Side-chain swaps in an antibody Fv against a SUI1 domain-containing protein

Target, a eukaryotic SUI1 domain-containing protein: MLLRFICLCALIDAFADAKDDSSIGGGKVHVRVQQRNGRKCLTTVQGLADDLDVKRILKAFKKNFSCNGAIVKDDELGEIIQLSGDQRTNIREFLLDQEICMDAQVVLHGF

Starting Fv, with heavy chain (HC) and light chain (LC) each numbered sequentially: VH: QVQLKQSGPGLVQPSQSLSITCTVSGFSRRSYETHWVRQSPGKGLEWLGVIERNGNTDYNTPFTSRLSINKDNSKSQVFFKMNSLQSNDTAIYYCARSHYFRIGFFLYWGQGTLVTVSA VL: DILLTQSPVILSVSPGERVSFSCRASQSIDNNLHWYQQRTNGSPRLLIKYASKLRSGIPSRFSGSGSGTDFTLSINSVESEDIADYYCQQKEKDRLTFGAGTKLELK

This is the structural model for those sequences.
Amino acid sequence: MLLRFICLCALIDAFADAKDDSSIGGGKVHVRVQQRNGRKCLTTVQGLADDLDVKRILKAFKKNFSCNGAIVKDDELGEIIQLSGDQRTNIREFLLDQEICMDAQVVLHGF
Amino acid sequence: QVQLKQSGPGLVQPSQSLSITCTVSGFSRRSYETHWVRQSPGKGLEWLGVIERNGNTDYNTPFTSRLSINKDNSKSQVFFKMNSLQSNDTAIYYCARSHYFRIGFFLYWGQGTLVTVSA
Amino acid sequence: DILLTQSPVILSVSPGERVSFSCRASQSIDNNLHWYQQRTNGSPRLLIKYASKLRSGIPSRFSGSGSGTDFTLSINSVESEDIADYYCQQKEKDRLTFGAGTKLELK
Repeated sequence: MLLRFICLCALIDAFADAKDDSSIGGGKVHVRVQQRNGRKCLTTVQGLADDLDVKRILKAFKKNFSCNGAIVKDDELGEIIQLSGDQRTNIREFLLDQEICMDAQVVLHGF
Repeated sequence: QVQLKQSGPGLVQPSQSLSITCTVSGFSRRSYETHWVRQSPGKGLEWLGVIERNGNTDYNTPFTSRLSINKDNSKSQVFFKMNSLQSNDTAIYYCARSHYFRIGFFLYWGQGTLVTVSA
Repeated sequence: DILLTQSPVILSVSPGERVSFSCRASQSIDNNLHWYQQRTNGSPRLLIKYASKLRSGIPSRFSGSGSGTDFTLSINSVESEDIADYYCQQKEKDRLTFGAGTKLELK
């Protein structure tokens, strides 16, 4: 309870500064899990702000989640991160913890 | 409100060492790293080096042999040390911070420390 | 290292005029070019990130453009508080460089 109240105040201050570091303006970051074949799945991350170093983010995902991954470029959707396995929770926690996105920006999609 | 305050001596004798402390006040951001930049009339703004949150350092090539950057996370302090100063090291020295996962720019700057190396 | 060449060295303009600052990179840096203002006795102040993205709180008379090697900072109507030195800065991998700066002065 007390820790959540302190985190909310810090989050408000952090996002005031983060407007200068990122494009926080209603853009959504979509995190989707898709069945690939059999029992394997992929998680994709779409809509990351264009001022982010997507290569550094991918490298951190692969190291911290112990998974494979790649960046796929799409003419309409921009750069999309693909990760092996269901990484939805890991990605959400990472993006919020590293102050890359606001909670309201992250949308998780399941099967 | 993040503020970077610098302290350290302003006058240094030739061949001696320079030490500057950069103190961060406000709440800590997990993904920021601290850089050092100096500004002199002859060379303008020069990047000197960086210390990452995990303590890893990277120094600009001309300074590798005489620069040391350290930190104390419990005190929110970063320590800059440069050895063997000469008169052409006279400059204003800045600490500055950048976000690790963004392409680097410096949103937060210290007030600067004017360092004069006597002739 | 990537060399950033700023021109001209000094810009002299009358209040209300449009002014442009040039920064050229020795090789392509995409949009990884940032602009700073430094007033007398002040620290550098970020104005524009990623060539064209205005920092929050910076007046809309400031704008940036360019990509690759050629970049421009513009002030569409110069005011007296805009008297300062202006610097471009890039980061490629682990190495940062700055331009030598352009001084803005009023006639």

Nothing here is measured at the bench; every structure and every effect comes from computational prediction.

1. LC K53P and LC S56K go into CDR-L2 together. LC K53 lies against target D50 in a salt bridge, and LC S56 grazes target D20. One would expect this variant to bind more weakly than its parent, the starting design, which stays. The model cannot place the variant reliably. Losing the salt bridge or constraining the loop with proline could be responsible, but the swaps are not separated.

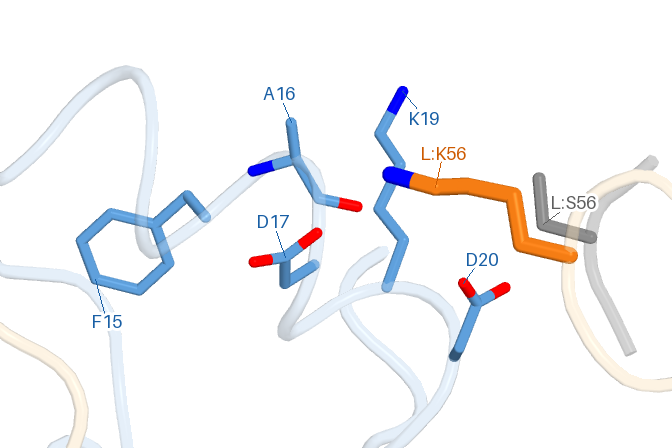
LC S56K on the parent's pose near target F15, A16, D17, K19 and D20, with the old side chain gray, the new one orange and target residues blue. Here and below, any dashes link polar atoms that lie close in one sampled model; the description keeps to bonds found in a majority of the models.

2. HC I103P replaces a CDR-H3 isoleucine that rests on target D53. What the swap produces is much tighter predicted binding, and the variant becomes the parent. The pose moves, and the proline sits against both target D53 and the helix residue R56. Proline restricts the backbone, so it may hold the loop in a shape that suits this surface.

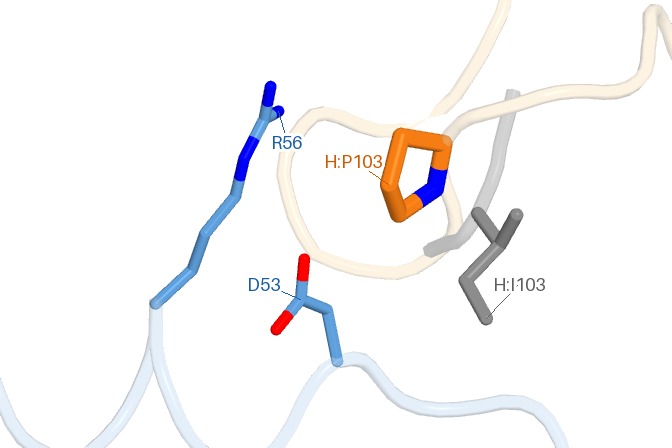
HC I103P with target D53 and R56.

3. HC Y32D in CDR-H1 is paired with HC R53K in CDR-H2. The tyrosine just brushes target E99, and the arginine hydrogen-bonds to target Q98. The model expects binding to hold, and the parent stays. Neither new residue keeps a lasting contact. In a shifted pose, HC R30 gives up its salt bridge to target D97 and leans on E99, while HC S31 rearranges its hydrogen bonding to target Q98. Gains and losses may roughly cancel.

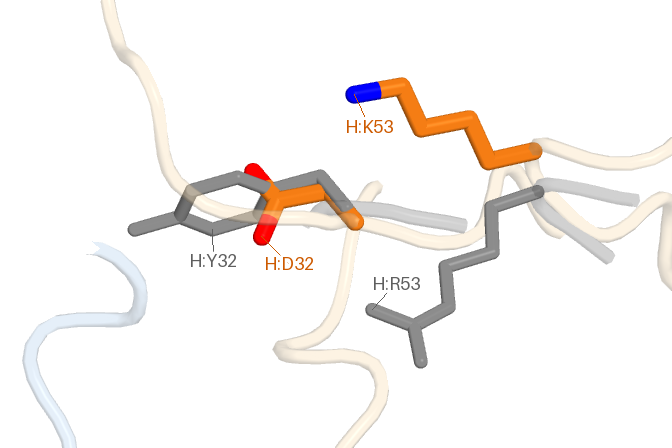
HC R53K and Y32D, with no target residue near enough to draw.

4. HC R30K and HC Y32R both alter CDR-H1, where R30 forms a salt bridge with target D97 and Y32 skims target E99. With this pair on the binder, predicted binding is down against the parent, which is kept. The pose changes and neither new side chain settles on the target. Since HC Y32 was replaced without net cost in variant 3, losing the arginine at 30 is a plausible cause, though adding one at 32 could also hurt.

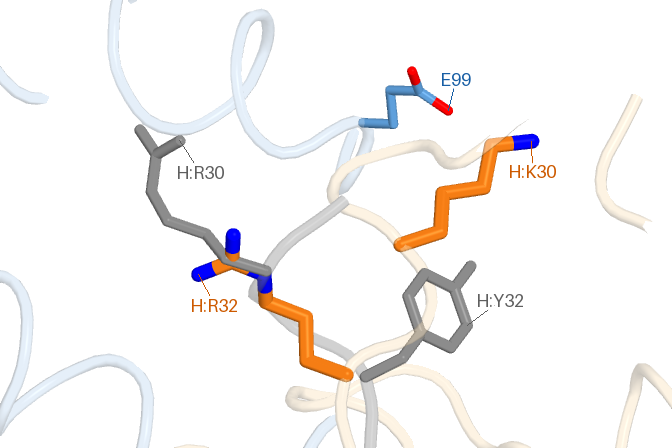
HC R30K and Y32R with target E99.

5. HC Y100L changes a CDR-H3 tyrosine that lies against target R56 and hydrogen-bonds to it through the backbone. One would expect the variant to bind about as tightly as the parent, so it is not adopted. Leucine keeps the backbone bond but loses the packing. As the pose adjusts, HC H99 gains a hydrogen bond to the backbone of target E99, and HC R102 loses its bond to that of target I100. In this parent the ring appears dispensable.

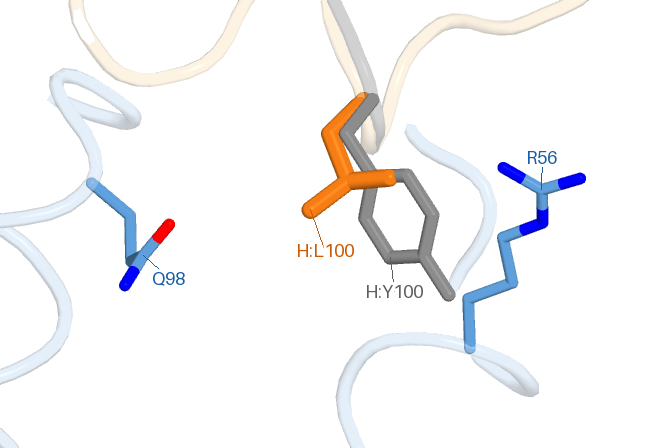
HC Y100L with target R56 and Q98.

6. HC Y100E puts an acid in place of the same tyrosine beside target R56. What this yields in the model is weaker binding, and the parent stands. The backbone bond survives, but the packing goes and no salt bridge replaces it. HC R53 also loses its hydrogen bond to target Q98. Leucine gave up the same packing without penalty, so the likelier problem is an unpaired negative charge near a largely acidic site.

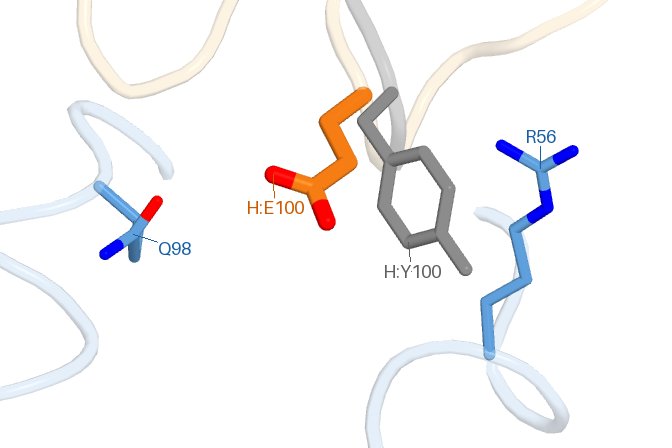
HC Y100E with target R56 and Q98.

7. HC F101K replaces a CDR-H3 phenylalanine that nestles among target R56, I57, A60, F94, Q98 and I100 and bonds backbone to backbone with target D53. The model expects binding to fall sharply, and the phenylalanine is kept. No reliable pose emerges. The ring's surroundings are largely hydrophobic, and lysine would probably fill them poorly while paying to bury its charge.

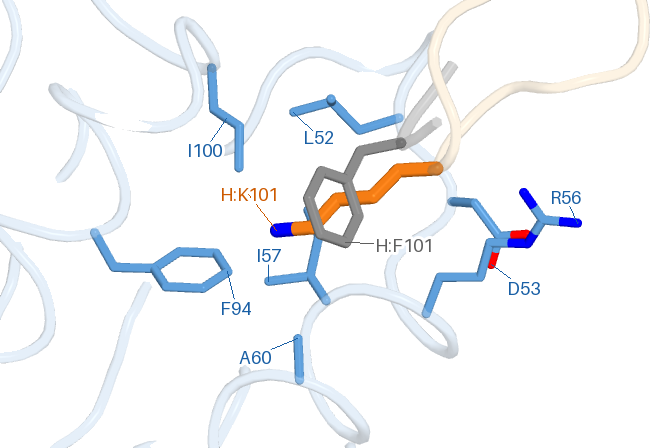
HC F101K on the parent's pose, with target L52, D53, R56, I57, A60, F94 and I100.

8. LC K53R exchanges one basic residue for another. In the parent, the lysine meets target D50 through packing, a salt bridge and a hydrogen bond to its backbone. Predicted binding is flat, and the parent stays. Of these contacts, arginine retains only the salt bridge. The pose shifts, HC R30 switches from target D97 to E99, and HC S31 and R53 lose hydrogen bonds to target Q98. Keeping the charge may be enough here.

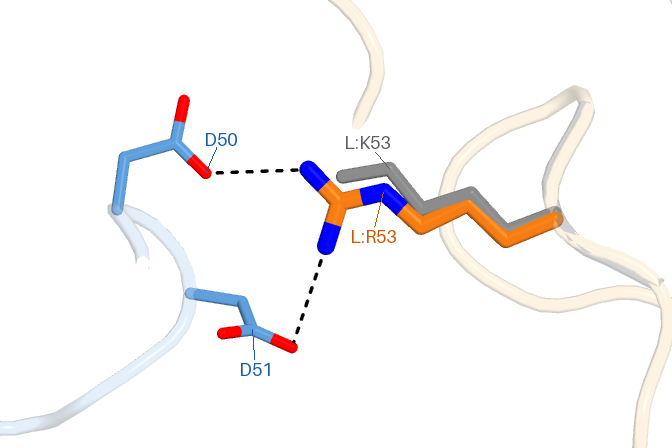
LC K53R with target D50 and D51.

9. HC R102L changes a CDR-H3 arginine that lies along target D51 and L52, pairs with the D51 charge and hydrogen-bonds to the backbone of target I100. One would expect this variant to bind far more weakly than the parent, and it is dropped. The model finds no dependable pose. Leucine can supply neither polar interaction, which suggests that hydrophobic contact alone is not enough at this acidic loop.

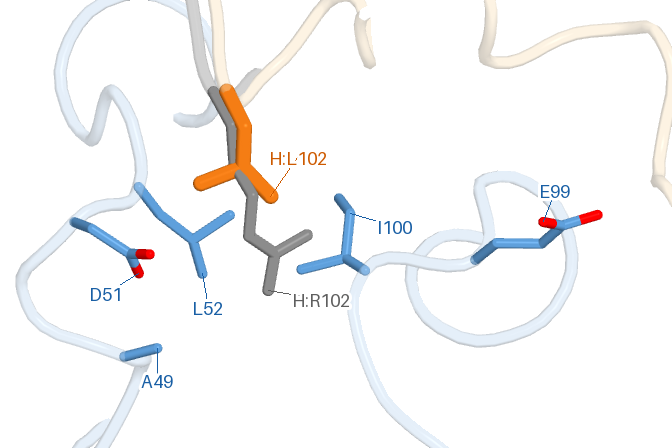
HC R102L with target A49, D51, L52, E99 and I100.

10. HC P103E replaces the proline resting against target D53 and R56. What the swap produces is weaker predicted binding, so proline remains. In an altered pose, glutamate forms a salt bridge with target R56 but also comes close to the negative charge of target D53. That repulsion, perhaps with a more flexible loop, seems to outweigh the new pairing.

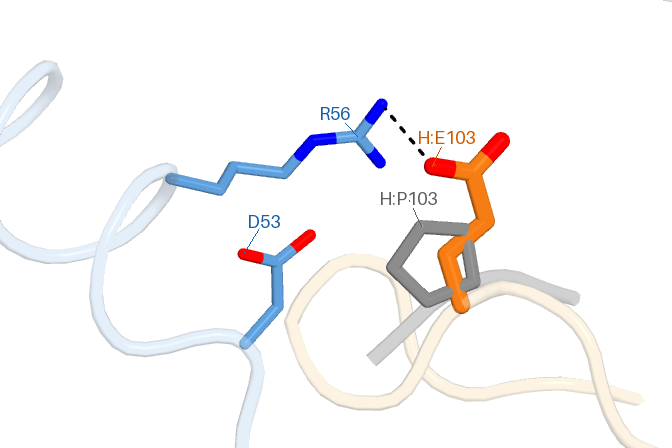
HC P103E with target D53 and R56.

11. HC R53Y in CDR-H2 comes with LC D94N in CDR-L3. The arginine hydrogen-bonds to target Q98, while the aspartate has no consistent partner on the target. The model expects binding to rise, and both swaps enter the parent. HC Y53 only grazes target A60, and LC N94 remains unengaged, but the pose moves. HC R29 now forms the salt bridge with target D97, and HC R30 pairs with target E99, while HC S31 and H99 lose hydrogen bonds to the backbone of target Q98. Engaging both arginines may explain the gain, though neither swap can be credited alone.

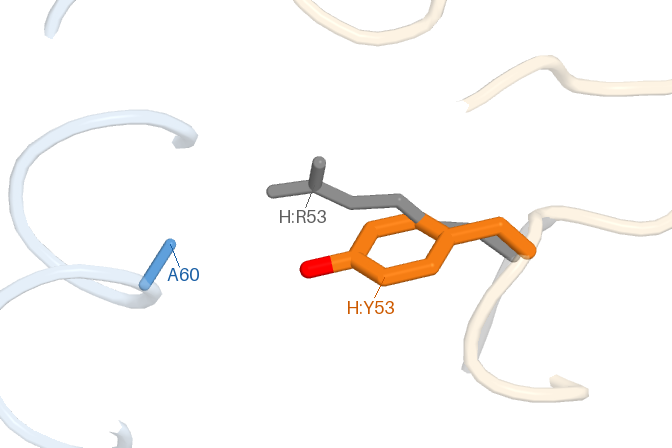
HC R53Y with target A60.

12. HC Y100L is now made in the new parent, where the tyrosine still has its packing and backbone bond with target R56. Predicted binding is far down against the parent, which is retained. Leucine again keeps only the backbone bond. This time the pose change costs the salt bridge from HC E52 to target R56 and a hydrogen bond from HC S31 to target Q98, and contacts gained by HC H99, R102 and P103 apparently do not compensate. The contrast with variant 5 suggests that tolerance for a swap depends on the surrounding interface.

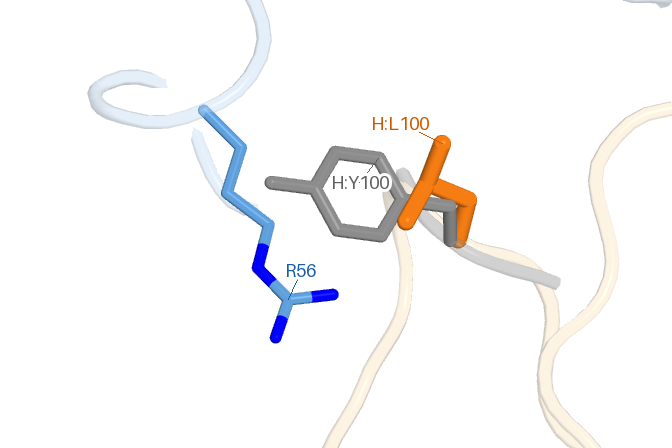
HC Y100L with target R56.

13. LC K53R is also repeated, in a parent whose lysine no longer has a stable contact with the target. One would expect the variant to bind just as tightly as the parent, and it is not carried forward. Arginine reaches target D50 and forms a salt bridge. The pair may be exposed enough to water that it adds little.

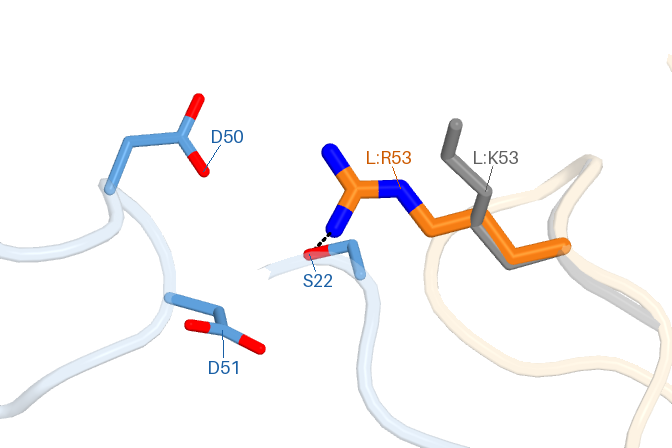
LC K53R with target S22, D50 and D51.

14. HC Y100W puts a larger aromatic ring where tyrosine rests against target R56 and bonds to it through the backbone. What results is much weaker modelled binding, and tyrosine stays. Tryptophan keeps both interactions, and HC R102 even regains its hydrogen bond to the backbone of target I100. The contacts do not explain the loss.

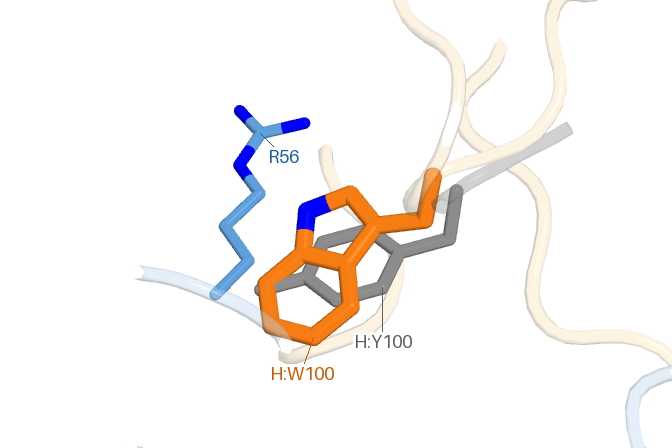
HC Y100W with target R56.

15. HC R29L changes the CDR-H1 arginine that lies against target D97 in a salt bridge. The model expects binding to fall, so the parent is unchanged. Leucine finds no lasting contact, and in the shifted pose HC R30 releases target E99 and HC S31 loses its backbone bond to target Q98. HC Y32 picks up target E99 and HC R97 pairs with target D21, apparently without making up the difference. HC R29 probably helps hold its whole loop in place.

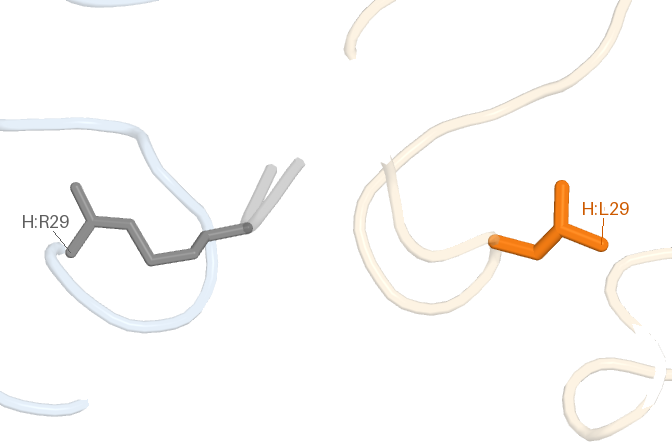
HC R29L, with no target residue near enough to draw.

16. HC N56D adds a negative charge at a CDR-H2 position with no regular target contact. Predicted binding is flat against the parent, which stays. Aspartate does not engage the target either, so the position probably lies outside the working interface.

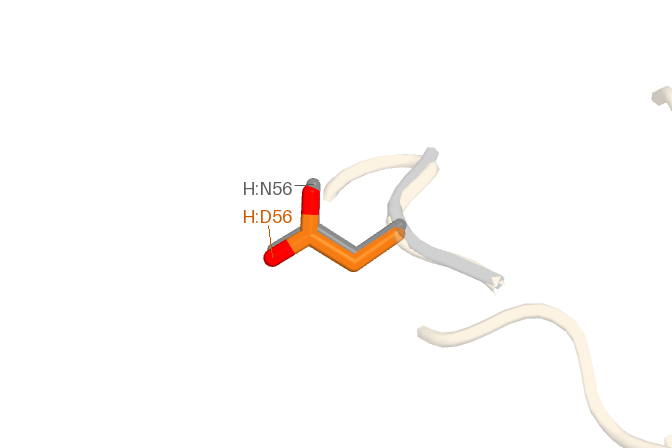
HC N56D, with no target residue within drawing range.

17. HC H99E replaces a CDR-H3 histidine that now only brushes target D21. One would expect the variant to bind more tightly than the parent, and it is adopted. The glutamate has no persistent target contact of its own, but HC R29 adds a hydrogen bond to the backbone of target D97, and HC P103 settles back against target R56. The benefit looks indirect, possibly through the positioning of CDR-H3.

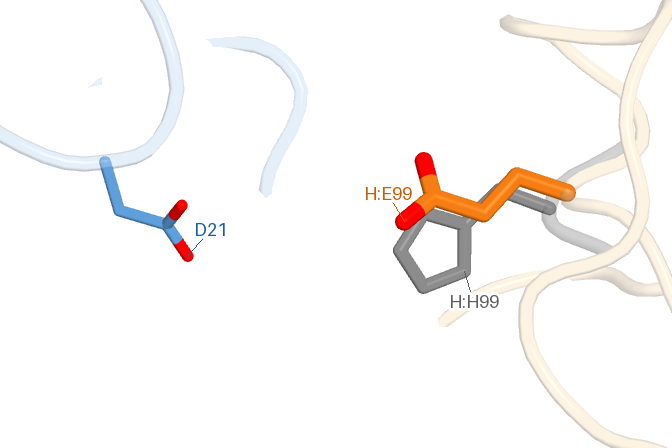
HC H99E with target D21.

Variant 17 is the best design overall. It carries HC R53Y, HC H99E, HC I103P and LC D94N, and it is predicted to bind far more tightly than the starting Fv, with a confidently modelled interface.

Final Fv: VH: QVQLKQSGPGLVQPSQSLSITCTVSGFSRRSYETHWVRQSPGKGLEWLGVIEYNGNTDYNTPFTSRLSINKDNSKSQVFFKMNSLQSNDTAIYYCARSEYFRPGFFLYWGQGTLVTVSA VL: DILLTQSPVILSVSPGERVSFSCRASQSIDNNLHWYQQRTNGSPRLLIKYASKLRSGIPSRFSGSGSGTDFTLSINSVESEDIADYYCQQKEKNRLTFGAGTKLELK

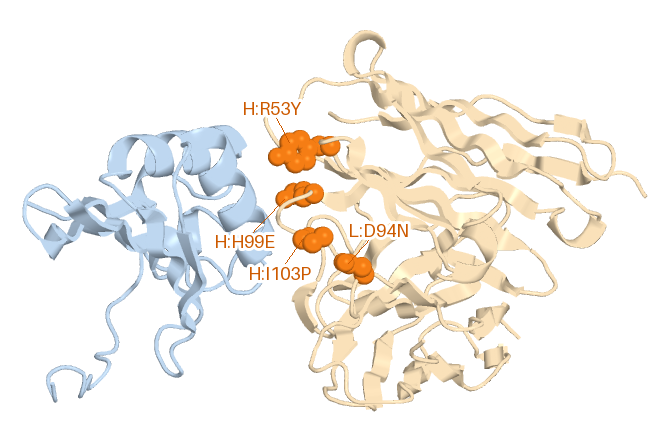
The whole final complex, with the target pale blue, the binder pale orange and side chains that differ from the start as orange spheres.

Against this target, the predictions favor an interface built on CDR-H3. They call for phenylalanine at HC 101, in the hydrophobic patch around target I57, A60, F94 and I100, and for arginine at HC 102, paired with target D51. Proline is the best residue tried at HC 103, against target D53 and R56. Tyrosine is the safest at HC 100, since leucine is tolerated only in an earlier parent, and glutamate and tryptophan both lower predicted binding.

Around this core, the model favors complementary charges: arginines at HC 29 and 30 for target D97 and E99, with HC E33 and E52 pairing with target R56 in the final complex, although these glutamates are never varied. HC E99, and HC Y53 together with LC N94, appear to help indirectly. Lysine and arginine serve about equally at LC 53.

The predictions argue against a charge in the hydrophobic patch, leucine in place of HC R29 or R102, and acids at HC 100 or 103, even with target R56 close by. They also suggest that a new salt bridge need not bring a gain, and that a neutral swap deserves another check once the pose has moved.